The target is a DUF4274 domain-containing protein from Bacillales. Residues of both proteins are numbered sequentially along the chains shown.

Target: MENKDISLLEELLYNTNNEKTIRRIKNIDNPIILHCFAANYNWNNGFDIPNTILENKECDLGTGLLMFHYADGYRLLESPEEVSNSPLQEWRVFMLKLQNKIMNLTFKTQNISFSPELTKIQIFKLKKRNLNISDILIKKSPGNVIDIPKI

Starting binder, a nanobody: QVQLQESGGGLVQAGGSLRLSCAASGGTISDYSMGWFRQAPGKEREFVAASGFISRYTYYADSVRGRFTISRDNAKNTVYLEMNSLKPEDTAVYYCAALDSSSINPRRWFRGGFWGQGTQVTVSS

This is the structural model for those sequences.
């Protein structure tokens, strides 16, 4: 990743103006920049920016899977009944939309690999509790592993 | 079974900051949801913050949102609670807890969680 790309990521991640950040993310055409942004995102800053990444045409399946797990997809998979009537409604809406896009394979590319880093015991417990969990949500996604700068 | 030991409590003036640590042994924190709870004198133990297994999305009680930050250091097998802008109503014994599920329902933690012994935080006016 070039220094100009790292500088762009720093500018986007440190920007406190969400509306400006959203406009800039809509215009990113590099899937690797989107992935690295998502990997460094502070999830307590809400779901408008993650949703913008998800709606970008260049968002890779691996980036979708990263966002799913970094936004606590494990909780949705393990205990979907706990999310009903949650005050975390923005989380629920985002996660269900993302889950459907992953399961329906509606991403343009599958070139960036992400591994959820779930242990075999964690996967066994998930499947014991819910036999209908799709493997695409819990296994390493196709593509190349990329180096993600810490920002 | 995982064992938890809190540290970093103490006396602090209102508006001040403290960082609590929770060192784990007998288990690896990456196998658990990790949380902080607190109990003020005469009150029930209440939820403060939680972090899931691999999650970067953390959960906070409304009373501490924006002031407290939960974090992990898996290499040190330690969980932290950074507390800023402390208020007298934050005075409590703070407990670290581990749960082998992703639930954020406090009843699940009280029933099946592993708990530290607690550390006292006192915020003076």
């Amino acid at each position: 990743m070039e220094n100009k790309d790292i500088s762009l990521l720093e500018e986007l991640l440190y920007n406190t103006n969400n509306e400006k950040t959203i406009r800039r993310i809509k215009n990113i055409d590099n899937p690797i920049i989107l992935h690295c942004f998502a990997a460094n995102y502070n999830w307590n800053n809400g779901f408008d920016i993650p949703n913008t990444i998800l709606e970008n045409k260049e968002c890779d399946l691996g980036t979708g899977l990263l966002m799913f797990h970094y936004a606590d997809g494990y909780r949705l998979l393990e205990s979907p009944e706990e999310v009903s009537n949650s005050p975390l409604q923005e989380w629920r809406v985002f996660m269900l939309k993302l889950q459907n896009k992953i399961m329906n394979l509606t991403f343009k590319t599958q070139n960036i690999s992400f591994s959820p880093e779930l242990t075999k015991i964690q996967i066994f417990k998930l499947k014991k509790r819910n036999l209908n969990i799709s493997d695409i949500l819990i296994k390493k996604s196709p593509g190349n592993v990329i180096d993600i700068p810490k920002i | 079974q995982v064992q938890l030991q809190e540290s970093g409590g103490g006396l602090v003036q209102a508006g001040g900051s403290l960082r609590l640590s929770c060192a784990a042994s007998g288990g690896t924190i990456s196998d658990y949801s990790m949380g902080w709870f607190r109990q003020a004198p005469g009150k029930e133990r209440e939820f403060v913050a939680a972090s899931g297994f691999i999650s970067r999305y953390t959960y906070y009680a409304d009373s501490v949102r924006g002031r407290f930050t939960i974090s992990r250091d898996n290499a040190k097998n330690t969980v932290y609670l950074e507390m800023n802008s402390l208020k007298p109503e934050d005075t409590a014994v703070y407990y670290c807890a581990a749960l082998d599920s992703s639930s954020i329902n406090p009843r699940r933690w009280f029933r099946g969680g592993f708990w530290g012994q607690g550390t006292q935080v006192t915020v003076s006016s």

Structures and outcomes alike are computed: the effects below are what a structure prediction model expects, none was measured, and real binding may differ.

Mutant 1: S55W, R56M, Y57V

With S55W, R56M and Y57V in the sequence, affinity was predicted to be much lower than that of the starting design, which was the first working design. All three residues sit in CDR2. Before the edits, binder S55 used its side chain to hydrogen-bond the backbone of target Y70 and rested on target D72. Binder R56 lay over target W43 and Y70 and hydrogen-bonded Y70, and binder Y57 was surrounded by target W43, F47, A71 and W91. The model gave no reliable placement for the mutant, so its new contacts can't be read. Valine offers far less surface than tyrosine, which may have left the aromatic site around residue 57 poorly filled. None of the three edits was kept.

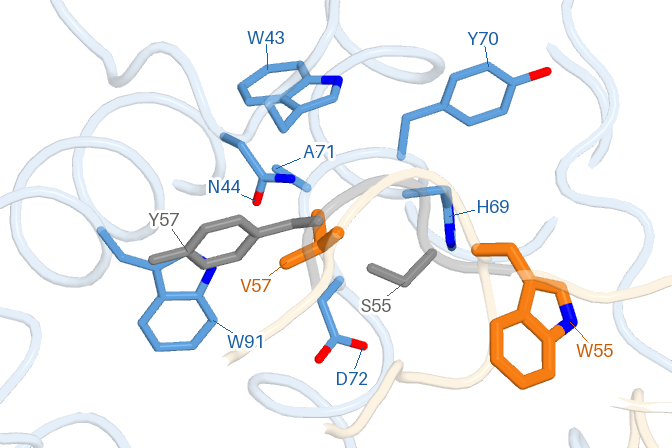
Close-up of S55W and Y57V near target residues W43, Y70, D72 and W91, with the old side chains in gray, the new ones in orange and the target in blue. In every panel, a dashed line is a polar contact in that particular model; the discussion ignores those that don't recur across predictions.

Mutant 2: T58L, Y59F

In terms of binding the target, T58L and Y59F together presumably made the binder inferior to the working design, by a plain margin. Both positions close out CDR2. Binder T58 had hydrogen-bonded target N44, and binder Y59 had hydrogen-bonded target D72 while touching D72 and L88. In the mutant, L58 reached N44 only through a backbone hydrogen bond. F59 kept its contacts with D72 and L88 and added one with target R75, but its bond to D72 was gone. Phenylalanine lacks tyrosine's hydroxyl, so the lost polar contact with D72 probably cost something. The working design stayed as it was.

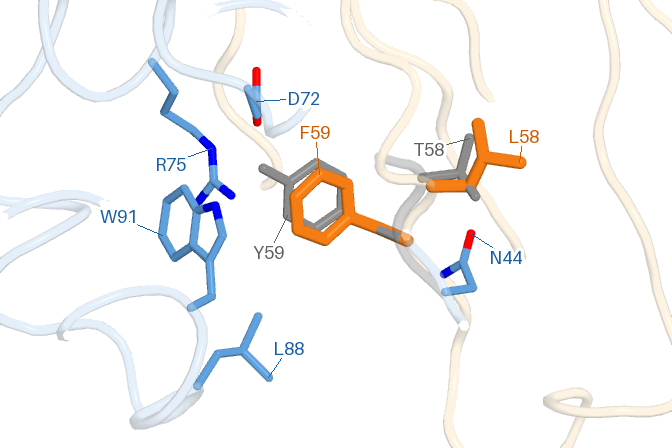
Close-up of T58L and Y59F near target residues N44, D72, R75 and L88.

Mutant 3: F53W, Y59R, S102Q

In this binder, F53W, Y59R and S102Q were predicted to reduce binding severely. F53 and Y59 are in CDR2, and S102 is in CDR3. Binder F53 had rested on target Y74, and Y59 had bonded to D72. Binder S102 had touched target Y74 and R75 and hydrogen-bonded E78 through both its backbone and its side chain. The mutant's pose was too uncertain to show what replaced these contacts. One possible factor is size, since glutamine is much larger than the serine it replaced at a closely engaged spot. The share of each edit is unknown, and all three were dropped.

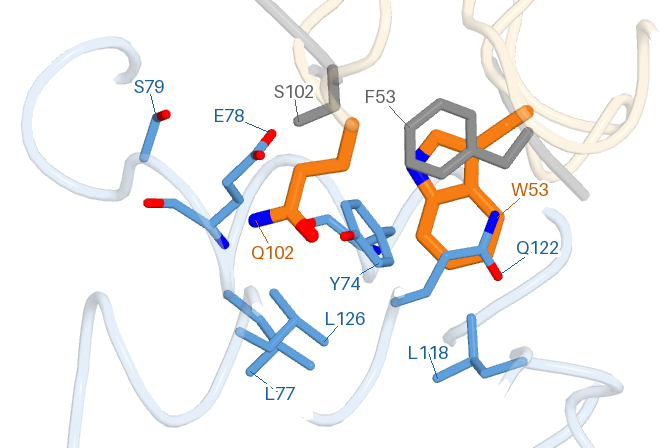
Close-up of F53W and S102Q, laid onto the earlier design's pose, near target residues Y74, E78 and Q122.

Mutant 4: S55I, R56H, Y57A

With S55I, R56H and Y57A in place, the target was predicted to be engaged far worse than by the working design. These are the same three CDR2 positions as in the first mutant, with different chemistry. At stake were the side-chain hydrogen bond from S55 to the backbone of Y70, the contacts of R56 with W43 and Y70, and the aromatic surroundings of Y57. Again the prediction settled on no dependable arrangement. Isoleucine can't form a side-chain hydrogen bond as serine does, a likely handicap at position 55. The three edits came together, so their effects can't be separated, and none was carried forward.

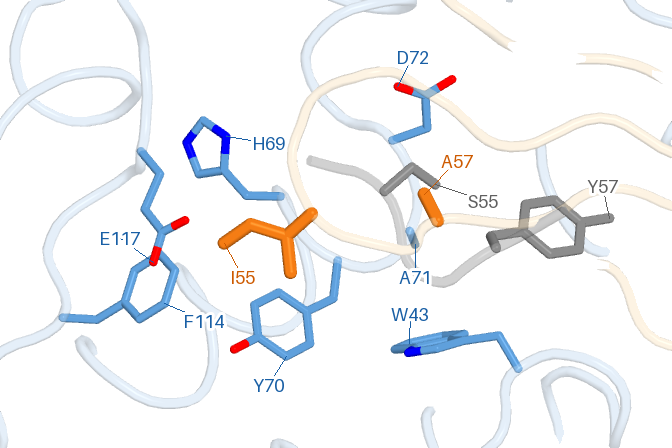
Close-up of S55I and Y57A near target residues W43, H69, Y70 and D72.

Mutant 5: Y57W, T58Q

It was the binding of the Y57W, T58Q mutant that was assessed here, and it was predicted to be weaker than that of the working design, though not drastically so. This time the pose was readable. Binder W57 still touched target W43, F47 and W91 and kept its backbone-to-backbone hydrogen bond with Y70, but it exchanged A71 for N44. Binder Q58 still hydrogen-bonded N44, and the neighboring I54 gained a contact with target E117. Most of the interface therefore survived, and the contact list alone doesn't explain the decline. Tryptophan's greater bulk may have suited the site less well than tyrosine. Both edits were set aside.

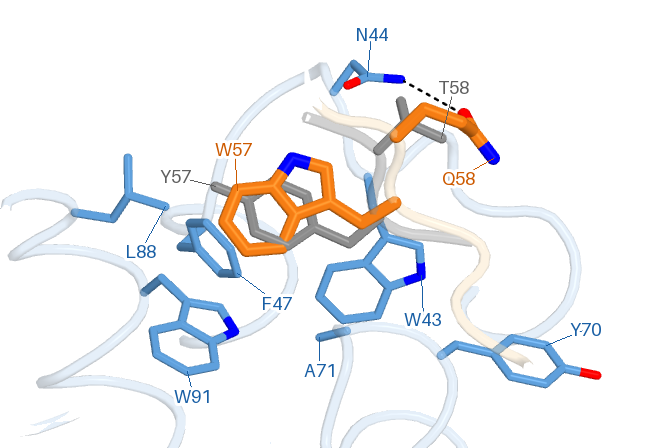
Close-up of Y57W and T58Q near target residues W43, N44, F47, A71 and W91.

Mutant 6: Y59M, S103H

Once Y59M and S103H were in the sequence, affinity was predicted to be much lower. Binder Y59, in CDR2, had hydrogen-bonded target D72 and lain against D72 and L88. Binder S103, in CDR3, had hydrogen-bonded target E82. No contacts could be assigned with confidence in the mutant. Methionine is greasy and lacks tyrosine's hydroxyl, so it was probably a poor partner for the charged D72. How much S103H contributed remains open. The working design still carried Y59 and S103.

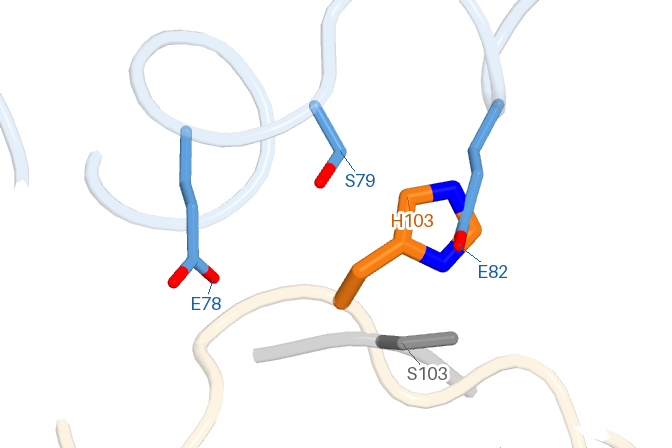
Close-up of S103H, laid onto the earlier design's pose, near target residues E78, S79 and E82.

Mutant 7: Y57R, S102A, G112K

In terms of binding the target, Y57R, S102A and G112K presumably made the binder far inferior to the working design. Binder Y57 had occupied the aromatic surroundings of W43, F47 and W91, and S102 had bonded to E78 and touched Y74 and R75. Binder G112, also in CDR3, had no lasting contact with the target. The mutant's interface could not be resolved. Arginine brings a positive charge into a largely hydrophobic neighborhood at position 57, which is a plausible source of trouble, though the other two edits can't be cleared on this evidence. All three were discarded.

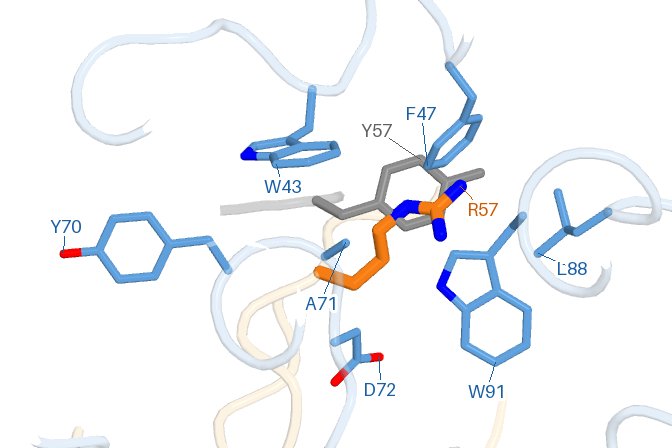
Close-up of Y57R, laid onto the earlier design's pose, near target residues W43, F47, A71, L88 and W91.

Mutant 8: R56N, S102N

In this binder, R56N and S102N were predicted to reduce binding strongly. Binder R56 had covered target W43 and Y70 and hydrogen-bonded Y70, while S102 had bonded to E78 beside Y74 and R75. The model could not place the altered binder reliably. Asparagine is shorter than arginine and uncharged, so it probably could not cover W43 and Y70 as the longer side chain did. Whether S102N also did harm can't be told from this pair. Neither edit was retained.

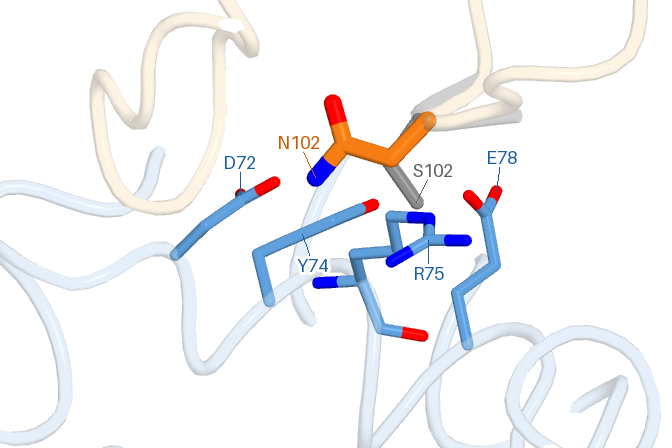
Close-up of S102N, laid onto the earlier design's pose, near target residues D72, Y74, R75 and E78.

Mutant 9: F53W, S55V

With F53W and S55V in place, the target was predicted to be engaged much worse than by the working design. Binder F53 had rested on target Y74, and S55 had hydrogen-bonded the backbone of Y70 while touching D72. Neither new side chain received a trustworthy position. Valine is close to serine in size but can't hydrogen-bond through its side chain, which suggests that polarity matters at position 55. F53W may have added to the loss. The starting sequence remained the working design.

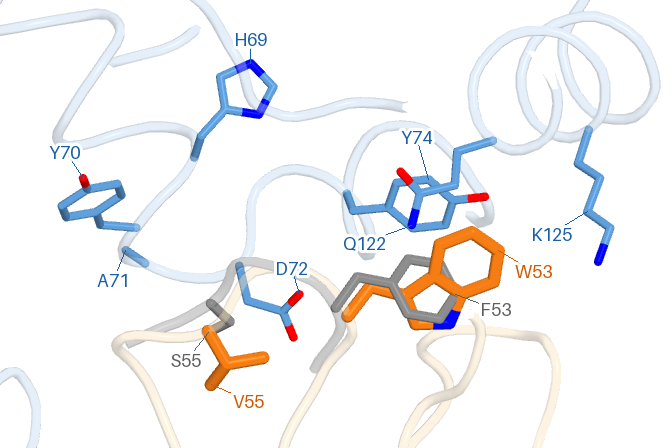
Close-up of F53W and S55V near target residues Y70, D72, Y74 and Q122.

Mutant 10: R56K, I104L

It was the binding of the R56K, I104L mutant that was assessed here, and it was predicted to be stronger than that of the working design. In CDR2, binder K56 still lay over target W43 and Y70 and kept its backbone-to-backbone hydrogen bond with Y70, but the side-chain bond R56 had made to Y70 was gone. In CDR3, binder L104 stayed against target R75, as I104 had, and its backbone now hydrogen-bonded target E82. Lysine keeps arginine's positive charge and much of its length, which may be why the change was tolerated. The pair doesn't show which edit helped. Both were carried forward.

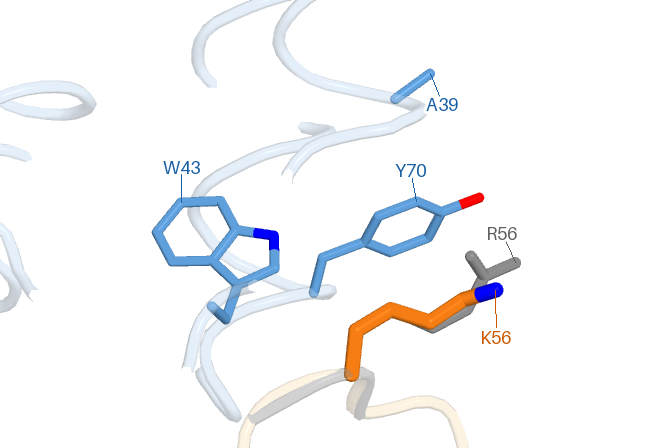
Close-up of R56K near target residues A39, W43 and Y70.

Mutant 11: K56G, Y57R, N105L

Once K56G, Y57R and N105L were in the sequence, affinity was predicted to be much lower than that of the new working design. Binder K56 had covered W43 and Y70, and Y57 had sat among W43, F47, A71 and W91. Binder N105, in CDR3, had only a marginal contact with target E82. The mutant's contacts were too uncertain to interpret. Glycine has no side chain with which to cover W43 and Y70, a probable weakness, and Y57R had already appeared in a mutant with a poor prediction. K56, Y57 and N105 stayed.

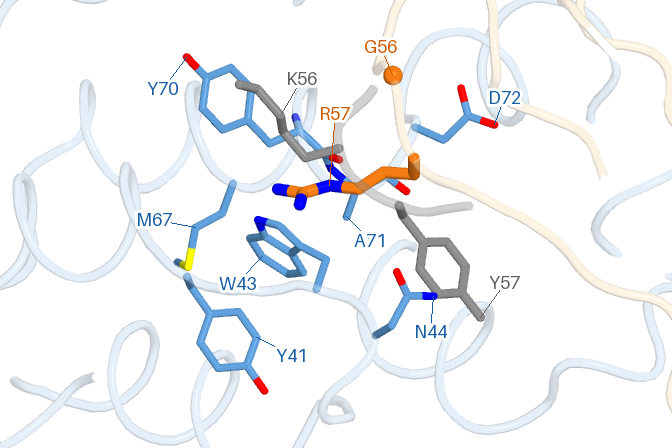
Close-up of K56G and Y57R, laid onto the earlier design's pose, near target residues W43, N44, Y70 and A71.

Mutant 12: Y57F, L104A

In terms of binding the target, Y57F and L104A together presumably made the binder far inferior to the working design. Yet the pose was clear. Binder F57 kept every target contact of Y57 and added L88. Binder A104 kept its backbone hydrogen bond to E82 but no longer touched R75. Elsewhere, binder R108 formed salt bridges with target E78 and E82, S102 exchanged its side-chain bond to E78 for one to D72, and the backbone bond from T58 to N44 disappeared. Alanine is much smaller than leucine, so the lost contact with R75 may have mattered, but the contacts don't fully account for so large a drop. Neither edit was adopted.

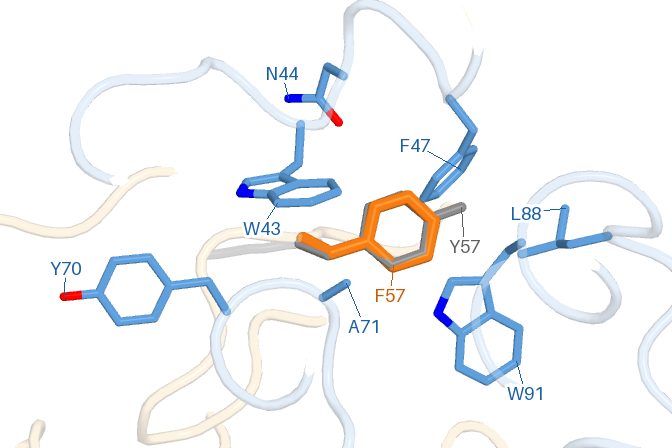
Close-up of Y57F near target residues W43, F47, A71, L88 and W91.

Mutant 13: Y57F, S102A

In this binder, Y57F and S102A were predicted to boost binding. Binder F57 again held W43, F47, A71 and W91, gained L88, and kept its backbone pairing with Y70. Binder A102 still touched Y74 and R75 and kept its backbone bond to E78, giving up only the side-chain bond. Binder S101 and the backbone of S103 now hydrogen-bonded E78, while T58 lost its backbone bond to N44. Phenylalanine is less polar than tyrosine, which probably suits the hydrophobic surroundings of position 57. Since Y57F also appeared in the previous mutant, L104A becomes the likelier culprit there, though this is not proven. Y57F and S102A joined the working design.

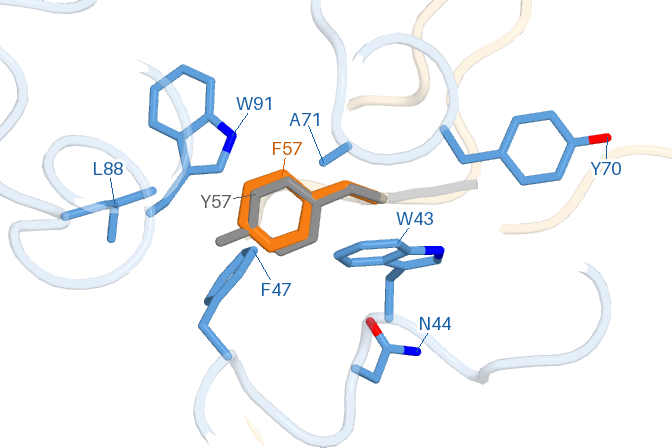
Close-up of Y57F in this mutant, near target residues W43, F47, A71, L88 and W91.

Mutant 14: F53R, K56W

With F53R and K56W in place, the target was predicted to be engaged far worse than by the working design. Binder F53 had been touching target Y74 and Q122, and K56 had covered W43 and Y70. The prediction offered no firm position for either replacement. Arginine gives up the aromatic ring that phenylalanine had set against Y74, a likely loss, but the separate effect of K56W is unknown. F53 and K56 were kept.

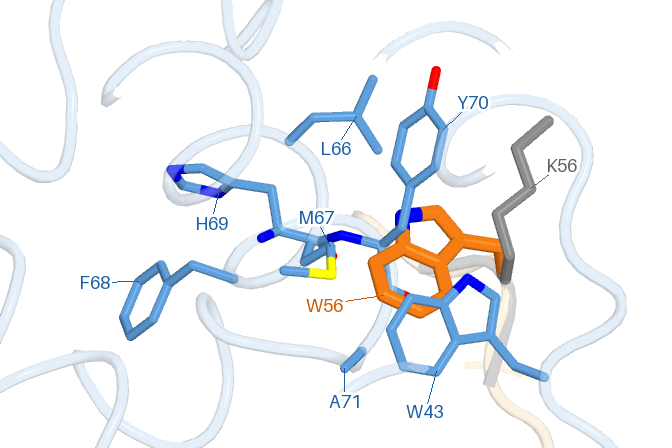
Close-up of K56W, laid onto the earlier design's pose, near target residues W43, H69, Y70 and A71.

Mutant 15: G52S, I54T, T58P

It was the binding of the G52S, I54T, T58P mutant that was assessed here, and it was predicted to be stronger than that of the working design. All three positions are in CDR2. Binder G52 had made no lasting contact, whereas S52 hydrogen-bonded target D72. Binder I54 had touched H69 and P116, whereas T54 lay against E117. Binder P58 rested on N44 in place of T58's hydrogen bond, and Y59 lost a bond to R75. Serine's hydroxyl gives D72 a polar partner that glycine could not, which may have contributed. The three edits were not separated, and all were adopted.

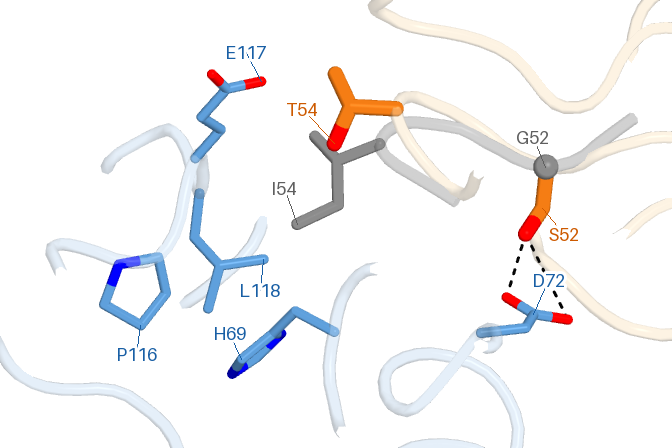
Close-up of G52S and I54T near target residues H69, D72, P116 and E117.

This last mutant is the overall best. It carries G52S, I54T, R56K, Y57F, T58P, S102A and I104L, and it was predicted to bind far better than the starting design.

Final binder: QVQLQESGGGLVQAGGSLRLSCAASGGTISDYSMGWFRQAPGKEREFVAASSFTSKFPYYADSVRGRFTISRDNAKNTVYLEMNSLKPEDTAVYYCAALDSASLNPRRWFRGGFWGQGTQVTVSS

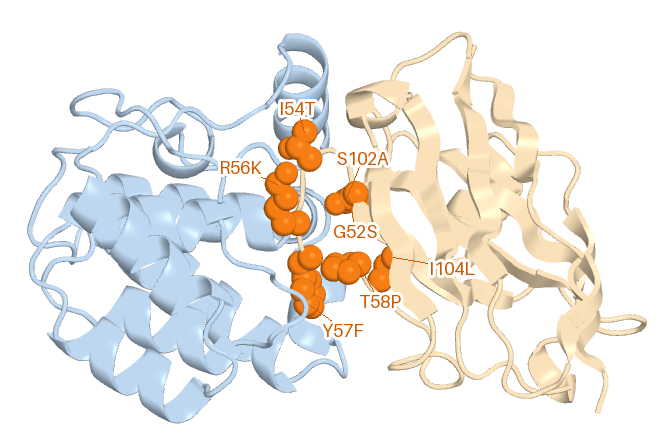
The whole final complex, with the target in pale blue, the binder in pale orange, and the side chains that differ from the start shown as orange spheres.

What this target wants from a binder

The predictions favor a CDR2 that carries most of the interface. Position 57 wants a flat aromatic side chain among W43, F47, A71, L88 and W91: phenylalanine was in one favored mutant and tyrosine in the starting design, while mutants with tryptophan, valine, alanine or arginine there all fell behind. Position 56 seems to want a long, positively charged side chain over W43 and Y70. Position 55 favors small, polar serine, and position 53 favors phenylalanine. Tyrosine at 59 looks worth keeping for its hydrogen bond to D72, and serine at 52 may add another. Proline at 58 and threonine at 54 were accepted in the best design.

In CDR3, position 102 appears to need something small near Y74, R75 and E78, and alanine sufficed in the best design. Leucine at 104 is favored against R75, with alanine a doubtful substitute. S101 and S103 supply hydrogen bonds to the acidic residues E78 and E82.

The predictions advise against bulky or greasy residues at 55, charge at 57, and short or uncharged residues at 56. Every mutant combined edits, so these are leanings for each position, not isolated effects.